# Reshaping a minibinder for Halobacillus YncA

The target, the L-amino acid N-acyltransferase YncA from Halobacillus, or possibly one domain of it: MKIRKAKPEDVPAIAKVHVDAWLETYRGIVPDPYLNRLSYKKRERLWEENIKKYNISVIETEEDGVFGFATWDGGSSGGEYDSELSSLYILKKYHRQGAGRLLLSSTFRELKERGHRNLVVKVLSENPARYFYEKMGAEKVEEVSISVEGKRIMETIYSWKIDGREY

The starting 85-residue minibinder: MKRYGFKFIGRGGSEKSQIFHFLFSNLYERYEELAEKLSEEEREKLEKRMEKVLSTLIDMYMNKEKYSKEELFERFAKLLKFLEQ

Predicted starting complex, target first:
């Protein structure tokens, strides 16, 4: 497994991973008509723009090419944190093989080079994905109530310190 | 538009909870697609529609056991149409 920064030529592979990860997760749960609307071409157009706005790391093998990616946004926060993890996708074939740790470690190394002190991830408090971040060494730093037009839902904020430690 | 913790593909939880992770993620991605092509003034109008849509989707989530899966997707389709105006 090899990790690197994404290049513009990776956009088709990133889009494919994104769509395939959704299909793998939601087939049998979400009605097929919704899944059938997923479009690799539309997703490529999305990532053509996103690669200009976000920092993207990809993970690949010689055999299958790019099979996972992570995105983060550094310095866009005016508040309590220096950077935020916005996406993390790994195809199921490569789950539980350390790919997530490798993508995050690469992200932490890049953040350290830029002088960022932390990376946060925000997740709905009821979302089981939060346990993945805990296993990756993120610490819960806050629970917040989000209010949208008077409706409330809970969000948990996790943080990794970027101080040279290995996760 | 603020991003909440709706964006990651979830594992586990009830089937309805997983449906909502899909619905929230799909909503935000559509919102971002629409917003990218708009002027700042048009983005403000879109953002107001997104707030109403998101509030309704949160209310559906809080009451998810009252709805069948079919009803959730029917209601979601209407929310997307409203957002896309």
């Amino acid at each position: 497994m090899k990790i690197r920064k994404a290049k513009p030529e990776d956009v088709p592979a990133i889009a494919k991973v994104h769509v395939d990860a959704w299909l793998e997760t939601y087939r049998g749960i979400v009605p097929d008509p919704y899944l059938n609307r997923l479009s690799y071409k539309k997703r490529e157009r999305l990532w053509e723009e996103n690669i200009k706005k976000y920092n993207i790391s990809v993970i690949e093998t010689e055999e299958d090419g790019v099979f996972g990616f992570a995105t983060w946004d550094g310095g866009s926060s005016g508040g309590e944190y220096d950077s935020e993890l916005s996406s993390l996708y790994i195809l199921k074939k490569y789950h539980r093989q350390g790919a997530g740790r490798l993508l995050l470690s690469s992200t932490f190394r890049e953040l350290k080079e830029r002088g960022h002190r932390n990376l946060v991830v925000k997740v709905l408090s009821e979302n089981p994905a939060r346990y993945f971040y805990e296993k990756m060494g993120a610490e819960k730093v806050e629970e917040v109530s989000i209010s949208v037009e008077g409706k409330r839902i809970m969000e948990t904020i996790y943080s990794w310190k970027i101080d040279g430690r290995e996760y | 538009m603020k991003r909440y913790g709706f964006k990651f593909i979830g594992r586990g939880g009830s089937e309805k909870s997983q449906i909502f992770h899909f619905l929230f993620s799909n909503l935000y991605e559509r919102y971002e697609e629409l917003a990218e092509k708009l002027s700042e003034e048009e983005r403000e109008k879109l953002e107001k529609r997104m707030e109403k849509v998101l509030s309704t989707l949160i209310d559906m989530y809080m009451n998810k056991e009252k709805y069948s899966k079919e009803e959730l997707f029917e209601r979601f389709a209407k929310l997307l149409k409203f957002l896309e105006q």

The site spanned a helix-and-loop surface around target Trp22 and Tyr34, a strand containing Ser86 to Tyr89, and a stretch from Ile146 to Glu155. The binder met it with an N-terminal loop and three helices.

Every structure and binding effect here was predicted by computer, not measured. Each variant combined several binder replacements and was compared with the parent sequence, the best design up to that point, so explanations are inferences.

## 1. Positions 13, 54 and 64

For Gly13→Ala, Leu54→Ile and Lys64→Arg, predicted binding was down. Arg64 formed a salt bridge with target Glu126, but Ile54 lost leucine's packing against target Val148. A backbone hydrogen bond from binder Gly5 to target Leu124 also disappeared. These losses may have outweighed the new charge pair, and the parent sequence stayed.

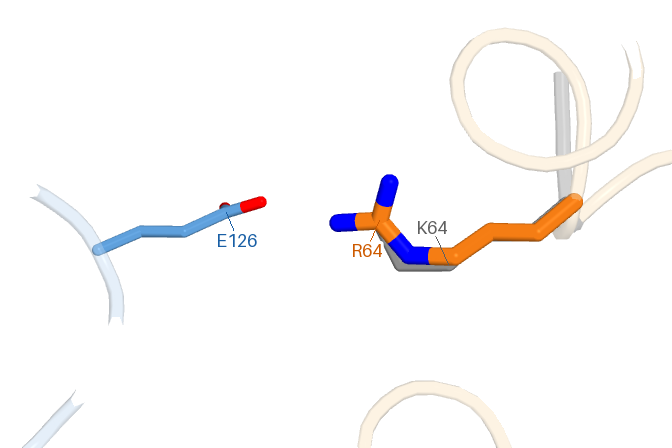
Lys64→Arg beside target Glu126, with the old side chain gray, the new one orange and target residues blue. These views use one predicted model apiece and draw its polar contacts as dashes; some don't hold up in repeat predictions, and the text doesn't count them.

## 2. Positions 8 and 22

The binder bearing Phe8→Leu and Phe22→His was predicted to engage the target far less tightly and was dropped. Phe8 had rested against target Leu85 to Leu88, Val121 and Tyr133, and Phe22, in helix 1, against target Trp22, Tyr26, Val30 and Tyr34. Either ring may have been an anchor, but the variant could not be placed reliably enough to tell.

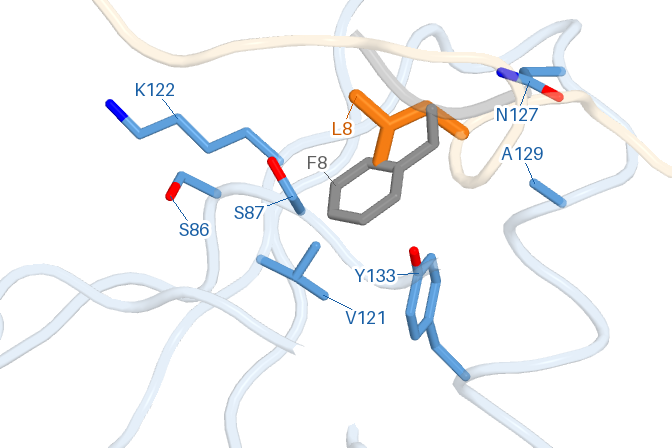
Phe8→Leu, laid onto the earlier design's pose, near target Ser86, Ser87, Val121 and Tyr133.

## 3. Positions 9, 10 and 18

With Ile9→Phe, Gly10→Asn and Gln18→Leu, binding was expected to strengthen. Ile9 had faced target Ala21, Trp22, Thr25, Tyr26 and Tyr89; Phe9 instead reached Ser87, Leu88 and Tyr133, where a larger ring plausibly fitted well. Asn10 settled against target Thr25, and Leu18 offered target Ile29 a greasier partner. This became the parent sequence.

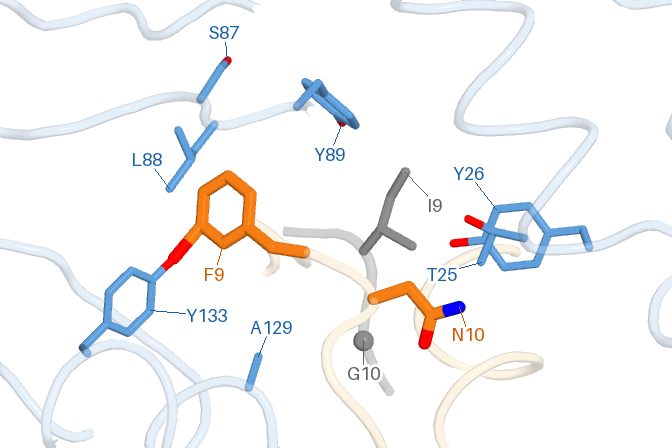
Ile9→Phe and Gly10→Asn among target Thr25, Ser87, Leu88 and Tyr133.

## 4. Positions 15, 33 and 55

After Glu15→Lys, Glu33→Asp and Ser55→Asn, modelled binding was reduced. Asp33 kept a salt bridge with target Lys42, but Lys15 drew away from target Ile29. In helix 2, Asn55 lost serine's hydrogen bond to the backbone of target Val148, and binder Leu54 lost its packing there, suggesting a looser fit. None was kept.

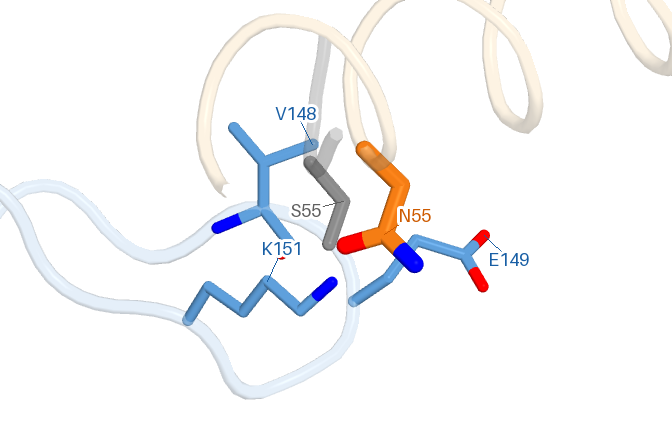
Ser55→Asn near target Val148, Glu149 and Lys151.

## 5. Positions 55 and 76

The prediction for Ser55→Gly and Phe76→Tyr was that binding went up, and both were carried forward. Gly55 also gave up the hydrogen bond and only grazed the target, so that bond seemed dispensable. Tyr76, in helix 3, lay against target Tyr34 as phenylalanine had. The contacts did not explain the gain.

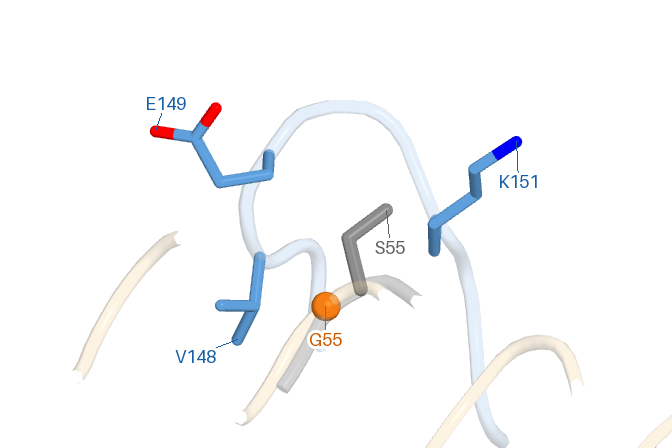
Ser55→Gly opposite target Val148, Glu149 and Lys151.

## 6. Positions 11, 17 and 29

The variant with Arg11→Met, Ser17→Glu and Glu29→Asp held the target more tightly in the model and became the parent sequence. Arg11 had sat near target Arg96, positive against positive. Methionine removed that likely repulsion and nestled against target Ala129 and Phe132. Glu17 made fuller contact with target Pro128, Asp29 preserved the salt bridge with target Arg43, and binder Phe8 gained a backbone hydrogen bond to target Tyr89.

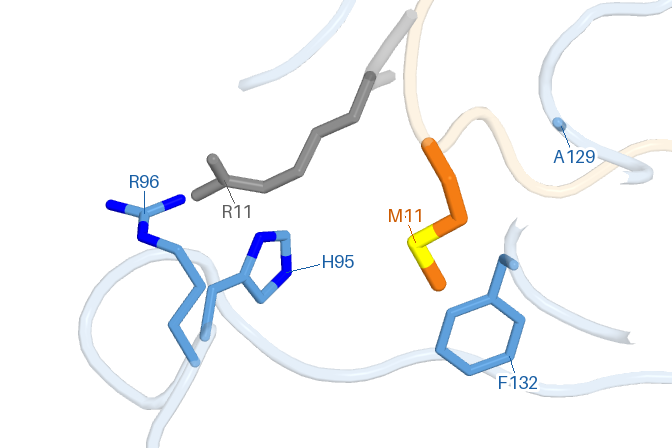
Arg11→Met near target Arg96, Ala129 and Phe132.

## 7. Positions 73 and 76

With Phe73→Asp and Tyr76→Phe, binding was expected to weaken sharply. Phe73 had covered target Val30, Pro31 and Tyr34, whereas Asp73 reached only Pro31, and Phe76 scarcely met Tyr34. Helix 3 had probably lost much of its hold on this hydrophobic patch. The parent sequence stayed.

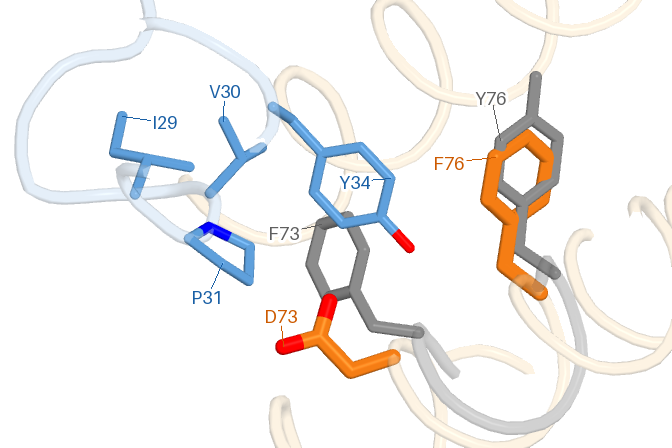
Phe73→Asp and Tyr76→Phe beside target Val30, Pro31 and Tyr34.

## 8. Positions 15, 33 and 73

Predicted binding after Glu15→Val, Glu33→Asp and Phe73→Leu was greatly reduced, and the variant was dropped. Asp33 paired with target Lys42, while Val15 only brushed target Ile29. Leu73, like aspartate, retained just target Pro31, suggesting that this patch needed a ring's reach as well as hydrophobicity.

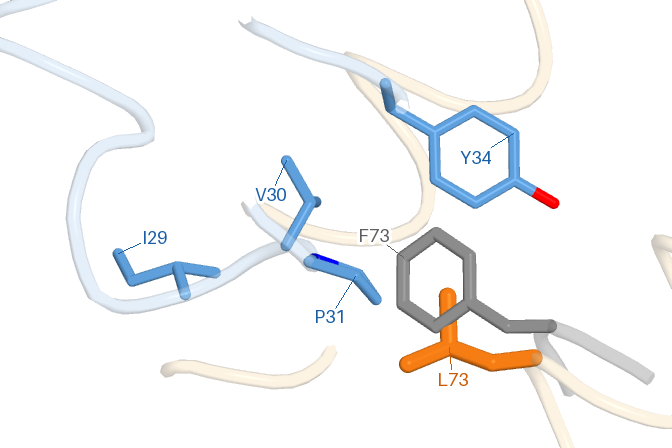
Phe73→Leu facing target Val30, Pro31 and Tyr34.

## 9. Positions 51 and 55

For Glu51→His and Gly55→Leu, computed binding was down. His51 removed a like-charge pairing with target Glu149 but found no lasting partner. Leu55 reached target Val148, yet binder Leu54 lost that contact and binder Ile58 left target Lys151. The added bulk may have displaced helix 2. Neither was kept.

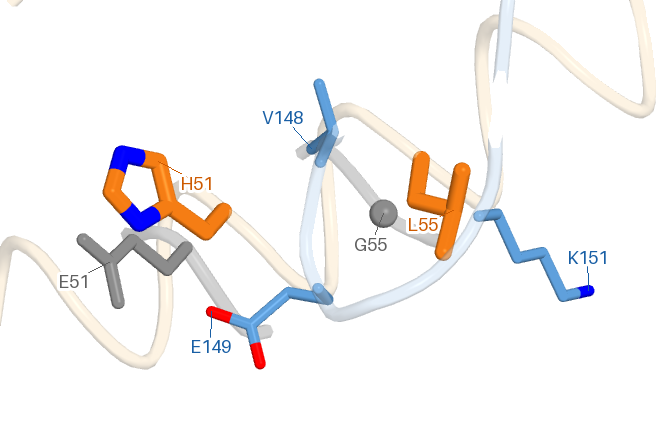
Gly55→Leu and Glu51→His near target Val148, Glu149 and Lys151.

## 10. Positions 15 and 61

The binder bearing Glu15→Phe and Tyr61→Arg was predicted to grip far less tightly. Phe15 maintained contact with target Ile29. Tyr61, in helix 2, had spanned target Leu124, Glu126 and Ile153; arginine swapped this for a salt bridge with Glu126, apparently a poor trade. The parent sequence stayed.

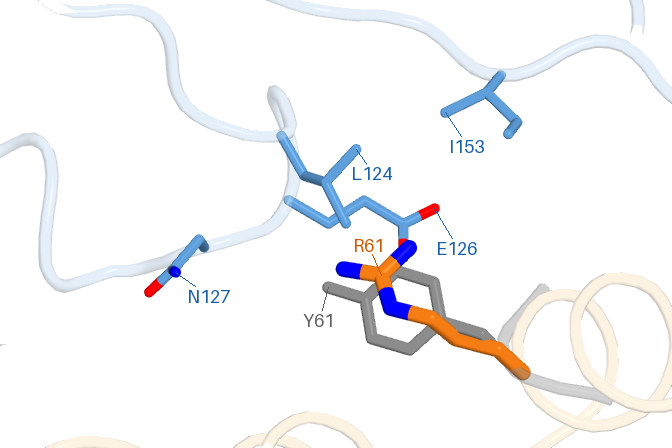
Tyr61→Arg among target Leu124, Glu126 and Ile153.

## 11. Positions 4, 5 and 55

With Tyr4→Leu, Gly5→His and Gly55→Glu, binding was expected to weaken greatly. Leu4 still touched target Ile146, and His5 added contacts with target Lys122 and Glu155. However, Glu55 brought a negative charge up to target Glu149, a plausible penalty, and binder Phe8 lost its backbone bond to target Tyr89. All were discarded.

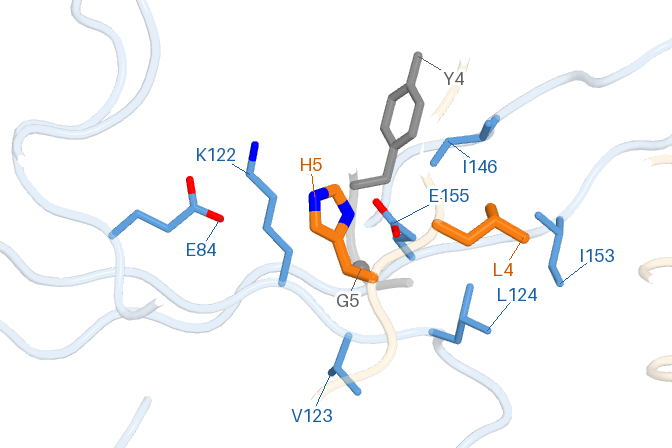
Gly5→His and Tyr4→Leu near target Lys122, Ile146 and Glu155.

## 12. Positions 9, 29 and 61

After Phe9→Ser, Asp29→Glu and Tyr61→Ser, modelled binding was reduced. Glu29 paired with target Arg43 as aspartate had. Ser9 exchanged target Ser87, Leu88, Tyr89 and Tyr133 for Ala129, and Ser61 only skimmed target Ile153. Serine was probably too small to stand in for the rings, and the parent sequence stayed.

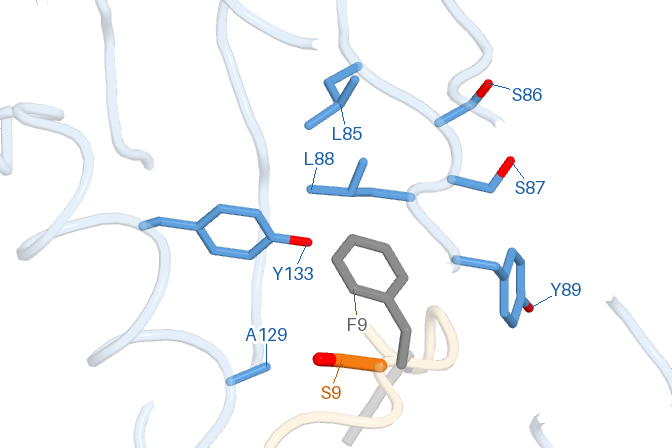
Phe9→Ser near target Ser87, Leu88, Tyr89, Ala129 and Tyr133.

## 13. Positions 11, 13 and 25

The prediction for Met11→Phe, Gly13→Glu and Ser25→Lys was a steep drop in binding. Phe11 kept target Phe132 but lost Ala129, which Glu13 now touched, perhaps reflecting a crowded loop. Lys25 lay against target Trp22 as serine had. The contacts did not fully explain so large a fall. None was kept.

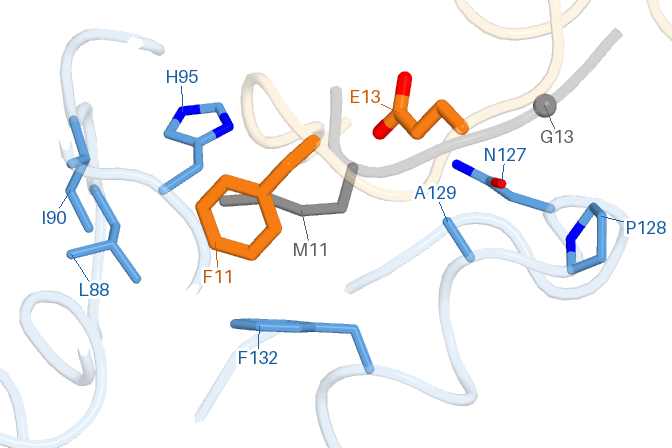
Met11→Phe and Gly13→Glu around target Pro128, Ala129 and Phe132.

## 14. Positions 9, 51 and 61

The variant with Phe9→Tyr, Glu51→Phe and Tyr61→Trp held the target less tightly in the model and was dropped. Tyr9 left phenylalanine's partners for target Phe132, possibly because its hydroxyl did not fit. Phe51 leaned on target Glu149, while Trp61 hydrogen-bonded to target Glu126 but lost Ile153. Aromatic residues did not seem interchangeable here.

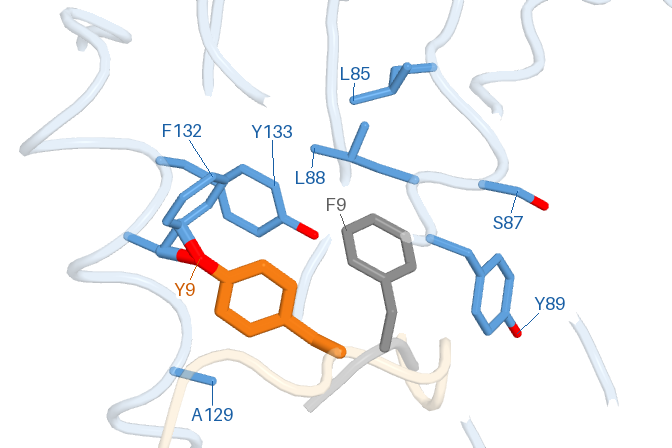
Phe9→Tyr near target Leu88, Tyr89, Phe132 and Tyr133.

## 15. Positions 61, 76 and 77

With Tyr61→Ile, Tyr76→Val and Ala77→Trp, binding was expected to weaken sharply. Ile61 hardly reached target Glu126 and Ile153, Val76 lost target Tyr34, and Trp77, like alanine, merely grazed it. The short, branched side chains seemed unable to bridge the gaps the tyrosines had filled. The parent sequence stayed.

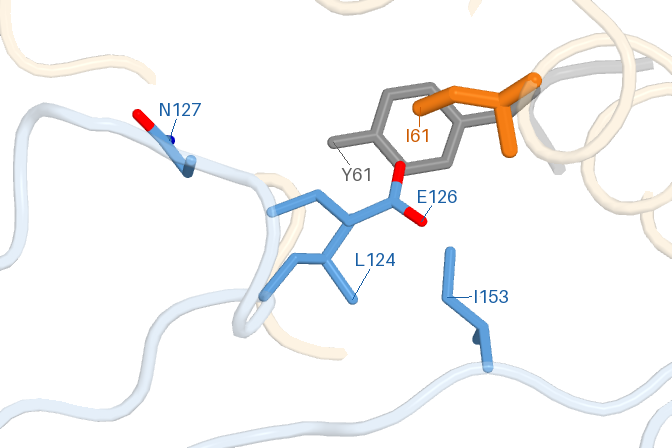
Tyr61→Ile opposite target Leu124, Glu126 and Ile153.

## 16. Positions 9, 54 and 77

Predicted binding after Phe9→Leu, Leu54→Met and Ala77→Leu was reduced. Met54 preserved contact with target Val148, and Leu77 remained marginal. Leu9 kept only target Tyr89, and the binder's loop lost backbone bonds to target Tyr89 and Glu155, again hinting that phenylalanine fitted better. None was kept.

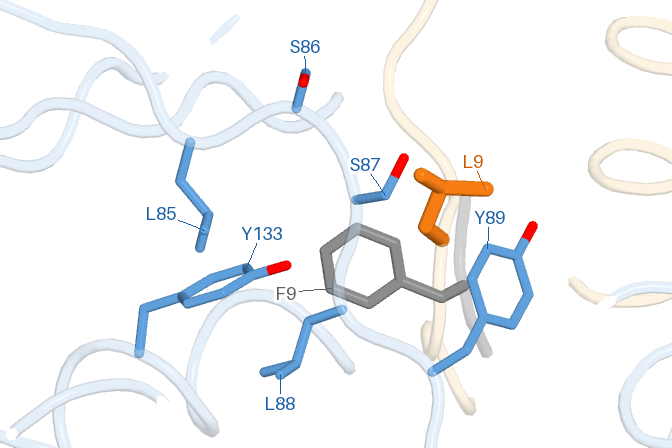
Phe9→Leu beside target Ser87, Leu88, Tyr89 and Tyr133.

## 17. Positions 23, 25 and 62

For Leu23→Met, Ser25→Glu and Met62→Gln, computed binding was up, and all were kept. Position 23 stayed clear of the target, and Glu25 remained against target Trp22. Gln62 traded packing on target Glu126 and Ile153 for a hydrogen bond to the backbone of Arg152. That may have helped, as may new contacts from binder Asn10 to target Ala21 and Tyr89. The gain came even though binder Phe8 lost its backbone bond to Tyr89.

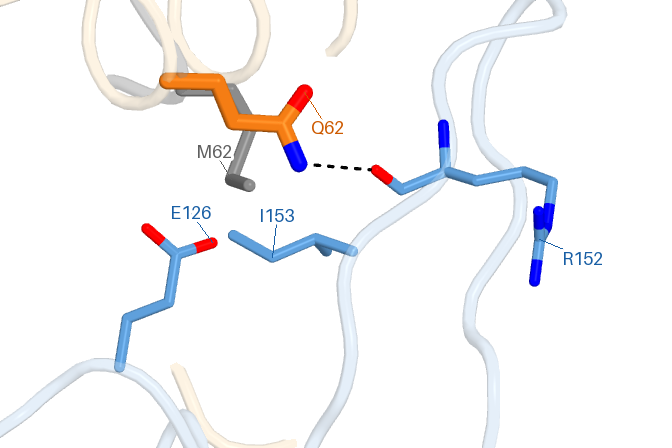
Met62→Gln near target Glu126, Arg152 and Ile153.

## The best design

Variant 17 was the best overall, carrying the replacements from variants 3, 5 and 6 as well as its own. It was predicted to bind far better than the start, with a confidently modelled interface.

Its sequence: MKRYGFKFFNMGGSEKELIFHFMFENLYDRYEELAEKLSEEEREKLEKRMEKVLGTLIDMYQNKEKYSKEELFERYAKLLKFLEQ

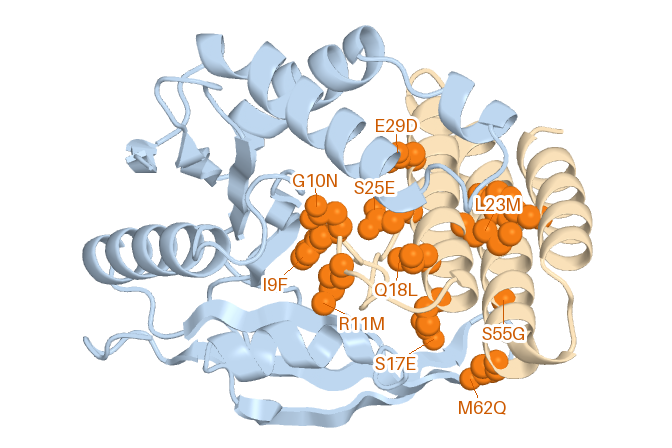
The whole final complex, with the target pale blue, the binder pale orange and side chains that differ from the start as orange spheres.

## What this target wants

No replacement was tested alone, so these are patterns in the predictions. They favor aromatic side chains at the main contacts: binder Phe9 against target Ser86 to Tyr89, Tyr61 across target Leu124, Glu126 and Ile153, and Phe22, Phe73 and Tyr76 around target Tyr34. Binder Phe8, finally resting on target Leu124, also looks worth keeping.

Around these, the predictions favor binder Met11 by target Ala129, Leu18 by target Ile29, Leu54 by target Val148, and a minimal residue at position 55. Polar support in the best design came from binder Asp29 with target Arg43, Asp59 with target Lys151, and Asn10 and Gln62 with the target backbone.

The predictions argue against shrinking the aromatic anchors, swapping the rings at binder positions 9 and 61 for larger ones, adding bulk or negative charge at 55, and placing a positive charge near target Arg96. Variants that gained a salt bridge while giving up hydrophobic packing were predicted to bind less well.